Client: The target is an acetyl-CoA sensor PanZ family protein from Oceanobacter: MPVKLEHIRQPDAADWQDIAKIQQDAGTEILLPEALESALQQGHWLVAARFNDRLVGVILCSQNGDMVTLEYAAVRSITQRRGVMHQTITLLQQWADREQVSLLITQLPAELAAAAQRRDFRETAAGWCRDSNNLSSDSRILKS

The starting minibinder is: NLPPDYDKMSRKEKRKYRKKMIRELFPKAVEEVIEKVKDKYSPEKVRKKLEKARKNEYLLGMVLFNQGKTPEQIKQLMVESMIKYVNQ

Here is the predicted structure of the unmutated complex.
């Protein structure tokens, strides 16, 4: 059964239980539950990977204008879906193109730089940015 | 320096404005870099190297614009980024 992408602004109780398990599996640099709730109240949301009705991966997102910022990505551990993050990012990129938004990763582990580059993220002083493919007419100008 | 009716512009019009503004900042930032590094590098060398960075610096400008930076702030941050790139 494939991973389903959801945009969750108000997780329910079952979702919060799944999020807690995901955070436990992911280790360090995860927002504490109170900080995550505060971010959600401030207009952030979760891009979530759902499998068999359970959340197995989350990315904290915010948006300003046409730019969606990705923070604090986490996925359930090794015994489950090794490709979950790849599927989630692929679906998120398709969503971003439909919505004509760019994606920004502010903190990218160095070991993932090559993968990000293959997904059309380019490194800048402010992070790794992917422009929307639905802006193709204007993209021709950037290449010349 | 947003146009007076920027918030009422269509999404497509806002994107066109942003792209035009950032494209116009790039050559201004290049000239500032040339002046700041003239004791180390010729203008021709700097221009050739910064053309290779044009797309990355455009994306930086887009990020900074969405963070609420003014055109002058964007230009100055592009200059800082470009100096690091030139010195590599």
């Amino acid at each position: 059964m494939p991973v389903k992408l959801e945009h969750i602004r108000q997780p329910d109780a079952a979702d919060w239980q799944d999020i807690a398990k995901i955070q436990q599996d992911a280790g360090t640099e995860i927002l504490l539950p109170e900080a995550l709730e505060s971010a959600l109240q401030q207009g952030h949301w979760l891009v979530a990977a759902r499998f068999n009705d359970r959340l197995v991966g989350v990315i904290l997102c915010s948006q300003n204008g046409d730019m969606v910022t990705l923070e604090y990505a986490a996925v359930r551990s090794i015994t489950q879906r090794r490709g979950v993050m790849h599927q989630t990012i692929t679906l998120l990129q398709q969503w971003a193109d439909r919505e004509q938004v760019s994606l920004l990763i502010t903190q990218l582990p160095a070991e993932l730089a090559a993968a990000a580059q293959r997904r059309d993220f380019r490194e800048t002083a402010a992070g790794w940015c992917r422009d929307s493919n639905n802006l193709s007419s204007d993209s021709r100008i950037l290449k010349s | 320096n947003l146009p007076p009716d920027y918030d009422k512009m269509s999404r497509k019009e806002k994107r066109k404005y942003r792209k035009k503004m950032i494209r116009e900042l790039f050559p201004k930032a290049v000239e500032e870099v040339i002046e700041k590094v003239k004791d180390k590098y010729s203008p021709e060398k700097v221009r050739k190297k910064l053309e290779k960075a044009r797309k990355n610096e455009y994306l930086l400008g887009m990020v900074l614009f969405n963070q609420g930076k003014t055109p002058e702030q964007i230009k100055q941050l592009m200059v800082e980024s470009m100096i690091k790139y030139v010195n590599q």

Consultant: All structures and effects discussed here come from computation, with none measured by experiment.

Client: Could you help me understand how N66→Q affects recognition of the target?

Consultant: Binder N66, in helix 2, rests against target M67 and makes a backbone hydrogen bond with N64. Predicted recognition improves, and this candidate becomes the current lead. Q66 hydrogen-bonds to the backbone of target D66 and M67 and lies against both. The extra methylene probably lets its amide reach that loop backbone.

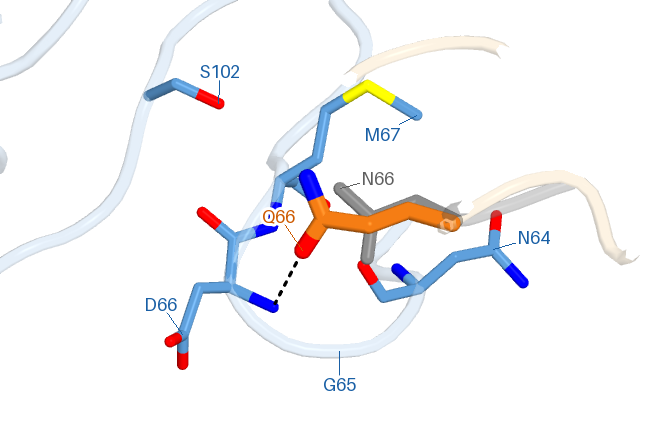
N66→Q near target N64, D66 and M67, with the old side chain gray, the new one orange and target residues blue. In every panel, a dashed line is a polar contact in that particular model; only those that persist from model to model count as bonds in the text.

Client: Determine whether predicted binding rises after R15→P/Y58→V/Q66→R.

Consultant: Binder R15, in helix 1, forms a salt bridge with target D66. In helix 2, Y58 leans on target I141, and Q66 holds the target's loop backbone. No, predicted binding falls sharply, and no reliable complex emerges. Proline removes a charge and may distort the helix, but the blame cannot be divided among these mutations.

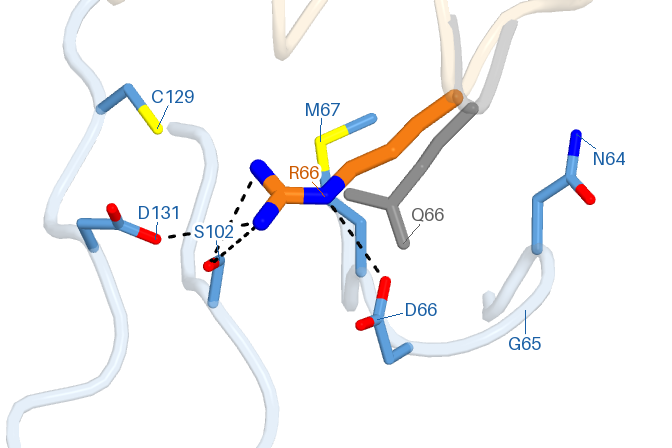
Q66→R near target N64, D66, M67 and D131.

Client: Does N56→S/Q66→E/S81→L confer improved recognition?

Consultant: Binder N56, in helix 2, hydrogen-bonds to target R122 and the E123 backbone. Q66 grips the loop at target D66, and S81, in helix 3, grazes target A125. No, predicted recognition worsens greatly. The binder shifts: L81 settles against A125, but S56 only brushes the target, and R15 loses its salt bridge. E66 puts a negative charge beside target D66, so repulsion may contribute.

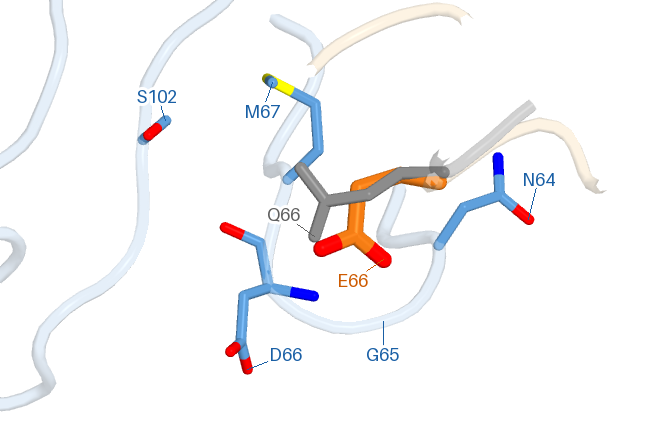
Q66→E near target N64, G65, D66 and M67.

Client: Quick question: is R11→F/R15→H predicted to make it bind better?

Consultant: These two binder arginines, in helix 1, form salt bridges with target D66, and R11 also hydrogen-bonds to the backbone of target E99 and Q100. No, it is predicted to bind far worse, with no trustworthy placement. Neither replacement is reliably positive, which probably suits this acidic patch poorly.

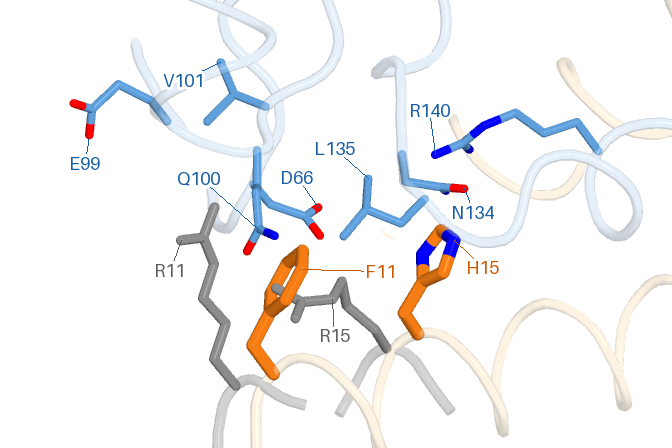
R11→F/R15→H near target D66, E99 and Q100.

Client: How does L59→E/Q66→R affect recognition?

Consultant: Binder L59, in helix 2, nestles against target R122, C129 and D131, while Q66 bonds to the backbone at target D66 and M67. Predicted recognition suffers badly, leaving the binder's position uncertain. A carboxylate near D131 seems a poor substitute for leucine, though losing Q66 could matter as much.

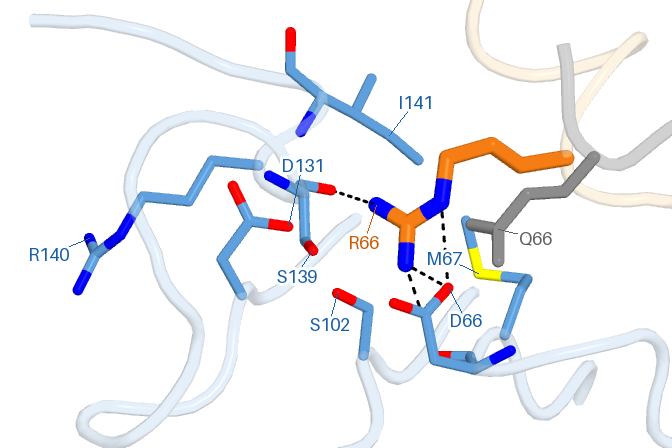
Q66→R near target D66, M67, S102 and D131.

Client: Does computed binding rise after K19→M/Y58→R?

Consultant: Binder K19, in helix 1, and Y58 both lie against target I141. Yes, predicted binding rises, making this the current lead. M19 keeps the I141 contact, while R58 just skims target S144. Elsewhere, binder R15 gains a hydrogen bond to the target's Q100 backbone, and L59 reaches T124. Methionine plausibly suits a nonpolar neighbour better than lysine does, but neither mutation is tested alone.

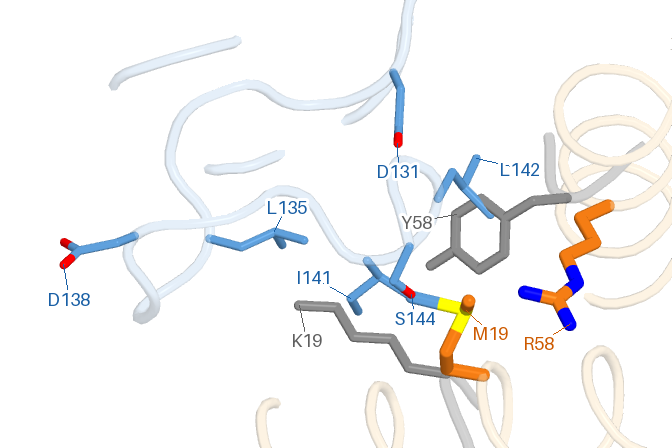
K19→M/Y58→R near target D138, I141 and S144.

Client: Does R18→K confer improved recognition?

Consultant: Binder R18, in helix 1, makes a salt bridge with target D66. No, predicted recognition worsens markedly, even though K18 keeps that bridge. Binder R11 loses its hold on D66, and R15 loses its bond to the Q100 backbone while gaining a salt bridge with target D131. Charge alone seems insufficient at position 18; arginine's reach and broad guanidinium group may help organise its neighbours.

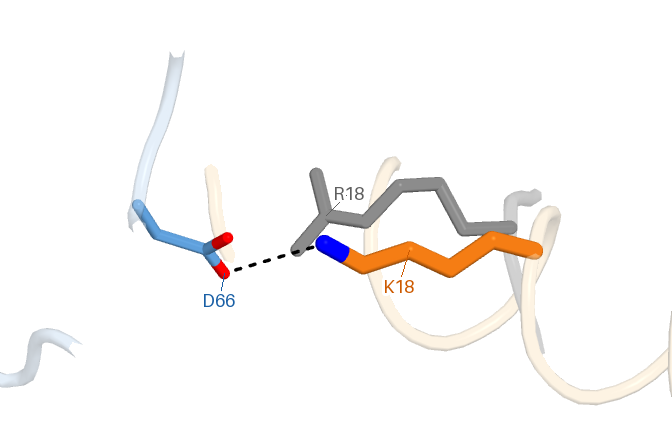
R18→K beside target D66.

Client: Is R11→N/M19→F/N56→Y expected to make it bind better?

Consultant: Binder R11 engages target D66 and the E99 and Q100 backbone, M19 touches target I141, and N56 hydrogen-bonds to target R122. No, it is expected to bind much worse, and no dependable complex forms. The lost charge or either bulky ring could be responsible.

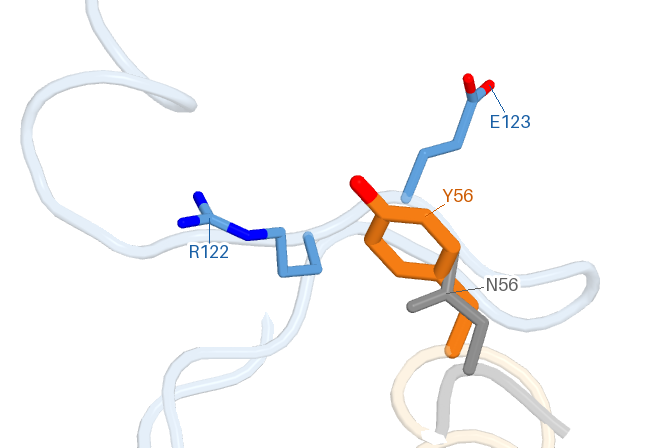
N56→Y near target R122 and E123.

Client: Help me understand the effect of R11→E/K55→A/L59→R.

Consultant: Binder R11 pairs with target D66, and K55, in helix 2, lies along target R122. L59 sits among target R122, T124, C129, D131 and L142. Predicted recognition suffers severely, without a credible docking. E11 would face an acid and R59 would crowd a site that fits leucine, though neither effect is isolated.

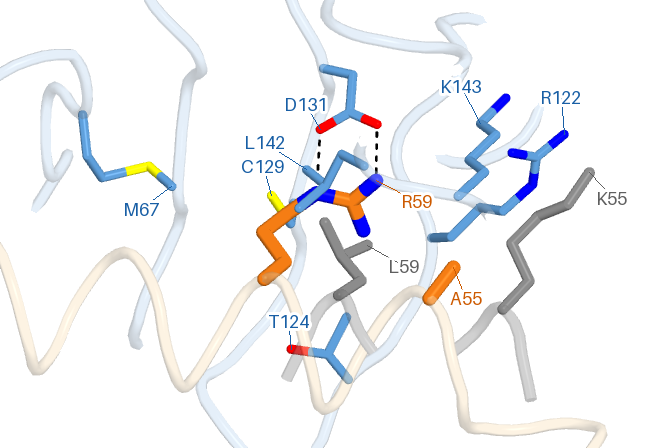
K55→A/L59→R near target R122, T124, C129 and D131.

Client: Determine whether modelled binding rises after R11→Y/R15→T/R18→H.

Consultant: These binder arginines all form salt bridges with target D66, and R15 also contacts target Q100 and L135. No, predicted binding falls steeply, and the model cannot place the binder with confidence. Stripping the positive cluster around D66 is the likely cause.

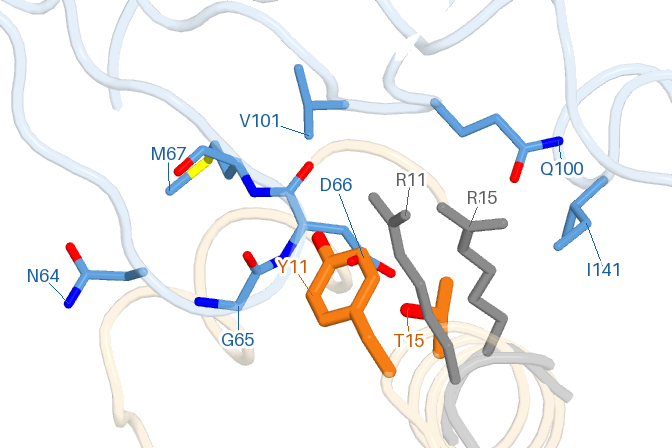
R11→Y/R15→T overlaid on the current lead's pose, near target D66, Q100 and V101.

Client: Is recognition improved by K12→E/R18→A/K55→P?

Consultant: Binder K12, in helix 1, has no lasting target contact. R18 pairs with target D66, and K55 rests on target R122. No, predicted recognition worsens greatly, with no convincing complex. Alanine cannot make R18's salt bridge and proline may disrupt helix 2; either could be enough.

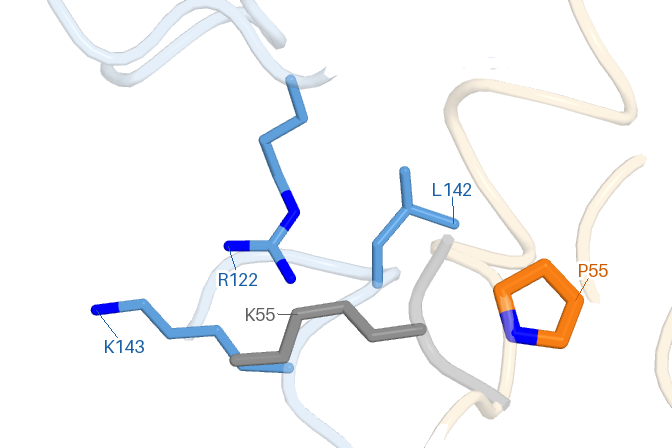
K55→P overlaid on the current lead's pose, near target R122, L142 and K143.

Client: Quick question: is N56→D/Q67→I predicted to help it bind?

Consultant: Binder N56 hydrogen-bonds to target R122, and binder Q67, in helix 2, lightly touches target M67 and L104. No, predicted binding is far worse, and the arrangement becomes unreliable. An acid near arginine and an isoleucine near nonpolar residues both look reasonable, so the contacts leave this unexplained.

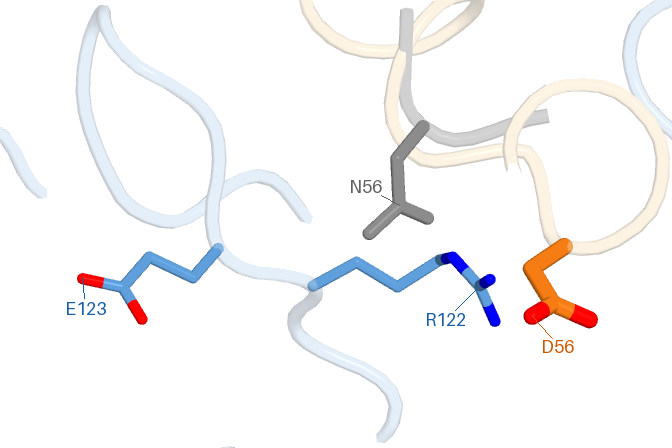
N56→D overlaid on the current lead's pose, near target R122 and E123.

Client: What does K12→L do to recognition?

Consultant: Binder K12 makes no consistent contact with the target. Predicted recognition looks essentially the same, so the current lead stays. L12 finds no steady partner either, which probably explains the tolerance. Binder R11 and R15 do lose contacts with target D66, suggesting that individual contacts there can change at little cost.

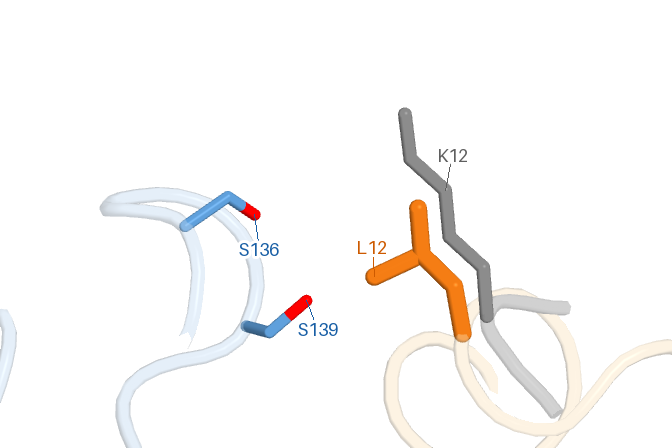
K12→L near target S136 and S139.

Client: Does predicted binding rise after R18→H/Q66→F?

Consultant: Binder R18 pairs with target D66, while binder Q66 hydrogen-bonds to that residue's backbone and lies against target M67. No, predicted binding falls a long way, with no settled placement. Histidine is short and mostly neutral, and phenylalanine's ring cannot replace the amide's bond, so both probably loosen the hold on this loop.

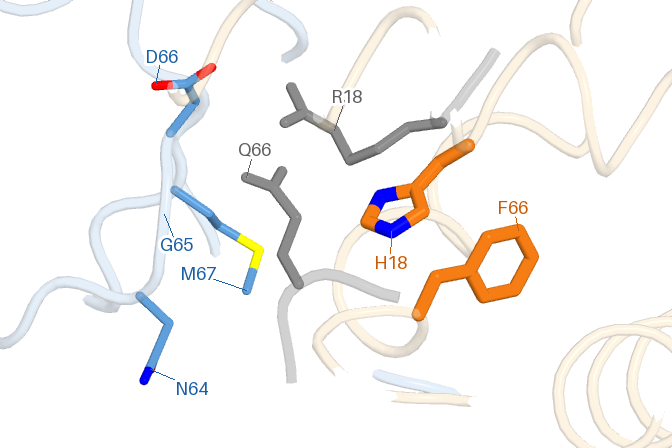
R18→H/Q66→F overlaid on the current lead's pose, near target N64, D66 and M67.

Client: Does R15→M/R18→Y confer improved recognition?

Consultant: Both binder arginines make salt bridges with target D66, and R15 also hydrogen-bonds to target Q100. No, predicted recognition worsens sharply, and the complex is left in doubt. The replacements retain bulk but lack charge, suggesting that filling the space is not enough.

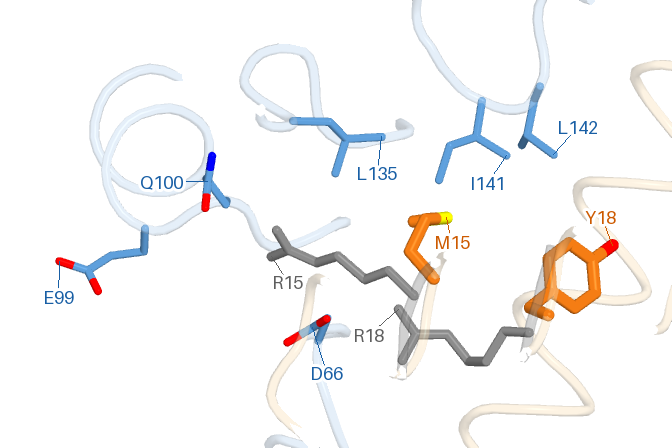
R15→M/R18→Y overlaid on the current lead's pose, near target D66, Q100 and L135.

Client: With R11→K/K16→Q/E24→K, is it predicted to bind better?

Consultant: Binder R11 forms a salt bridge with target D66 and bonds to the E99 and Q100 backbone. K16 and E24, also in helix 1, have no stable target contacts. Yes, predicted binding goes up, and this becomes the current lead. K11 lies against D66 and Q100 and keeps the E99 backbone bond, though not the salt bridge. Q16 grazes target D138, K24 stays clear, and binder R15 switches from D66 to target D131. That rearrangement may help, but no single mutation can take the credit.

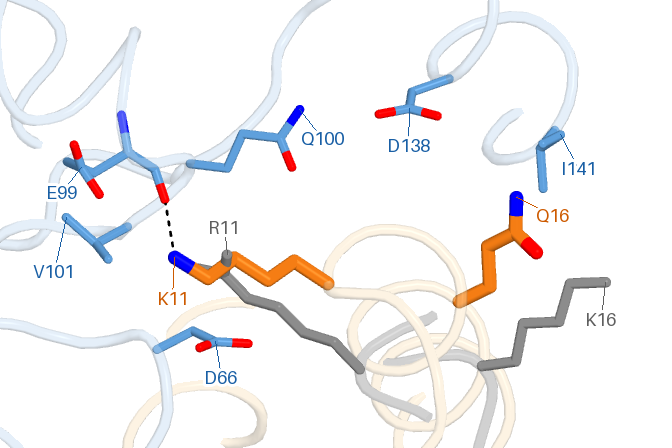
R11→K/K16→Q near target D66, E99, Q100 and D138.

Client: Could you explain the effect of K11→I on recognition?

Consultant: Binder K11 touches target D66 and Q100 and hydrogen-bonds to the E99 backbone. Predicted recognition suffers greatly, so the mutation is dropped. I11 contacts only Q100, and binder Q66 also loses its grip on target D66. This position apparently needs a long side chain with a positive, hydrogen-bonding tip.

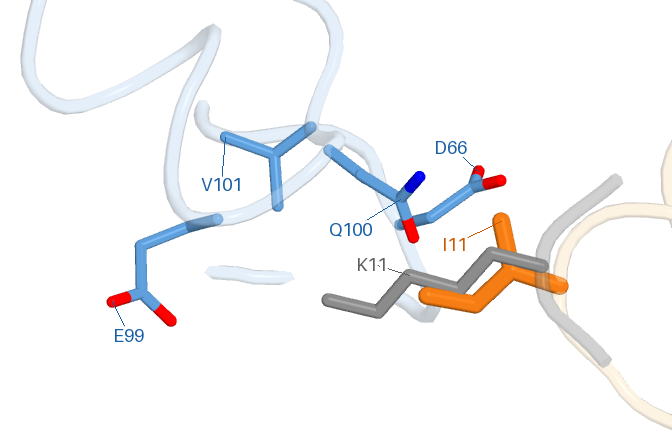
K11→I near target D66, E99, Q100 and V101.

Client: Which design comes out best overall?

Consultant: The one carrying R11→K/K16→Q/K19→M/E24→K/Y58→R/N66→Q. It is predicted to bind far better than the start, with a confidently modelled interface.

Its sequence is: NLPPDYDKMSKKEKRQYRMKMIRKLFPKAVEEVIEKVKDKYSPEKVRKKLEKARKNERLLGMVLFQQGKTPEQIKQLMVESMIKYVNQ

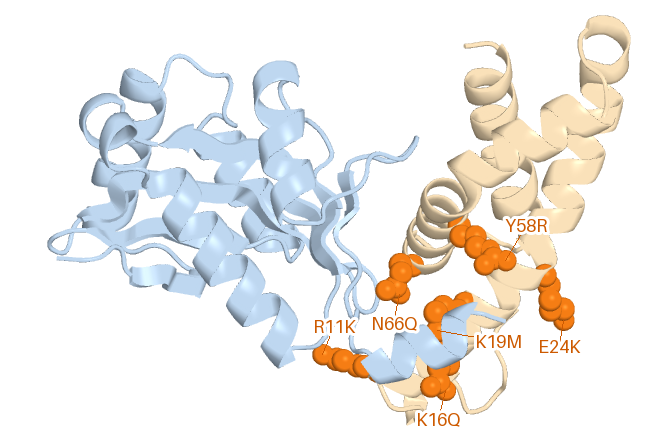
The whole final complex, with the target pale blue, the binder pale orange and side chains that differ from the start as orange spheres.

Client: What does this target want from a binder?

Consultant: The predictions favor positive side chains on helix 1 facing the target's acidic loops: lysine or arginine at 11 for D66 and the E99 backbone, arginine at 15 for D131 or D66, and arginine specifically at 18 for D66. Methionine at 19 fits against target I141.

On helix 2, they favor glutamine at 66, bonding to the target's D66 backbone, and asparagine at 56, bonding to target R122 and the E123 backbone. Nonpolar binder residues fill the space between: L59 against target T124 and C129, L60 against T124 to A126, and V63 against M67, L104 and C129. The case for L60 and V63 rests on contacts alone, since neither is varied.

The predictions argue against neutral or acidic replacements at 11, 15 and 18, and against even lysine at 18. Proline in these helices, charge at 59, charged or aromatic residues at 66, and substitutions at 56 also look risky, though that evidence comes only from combined mutations.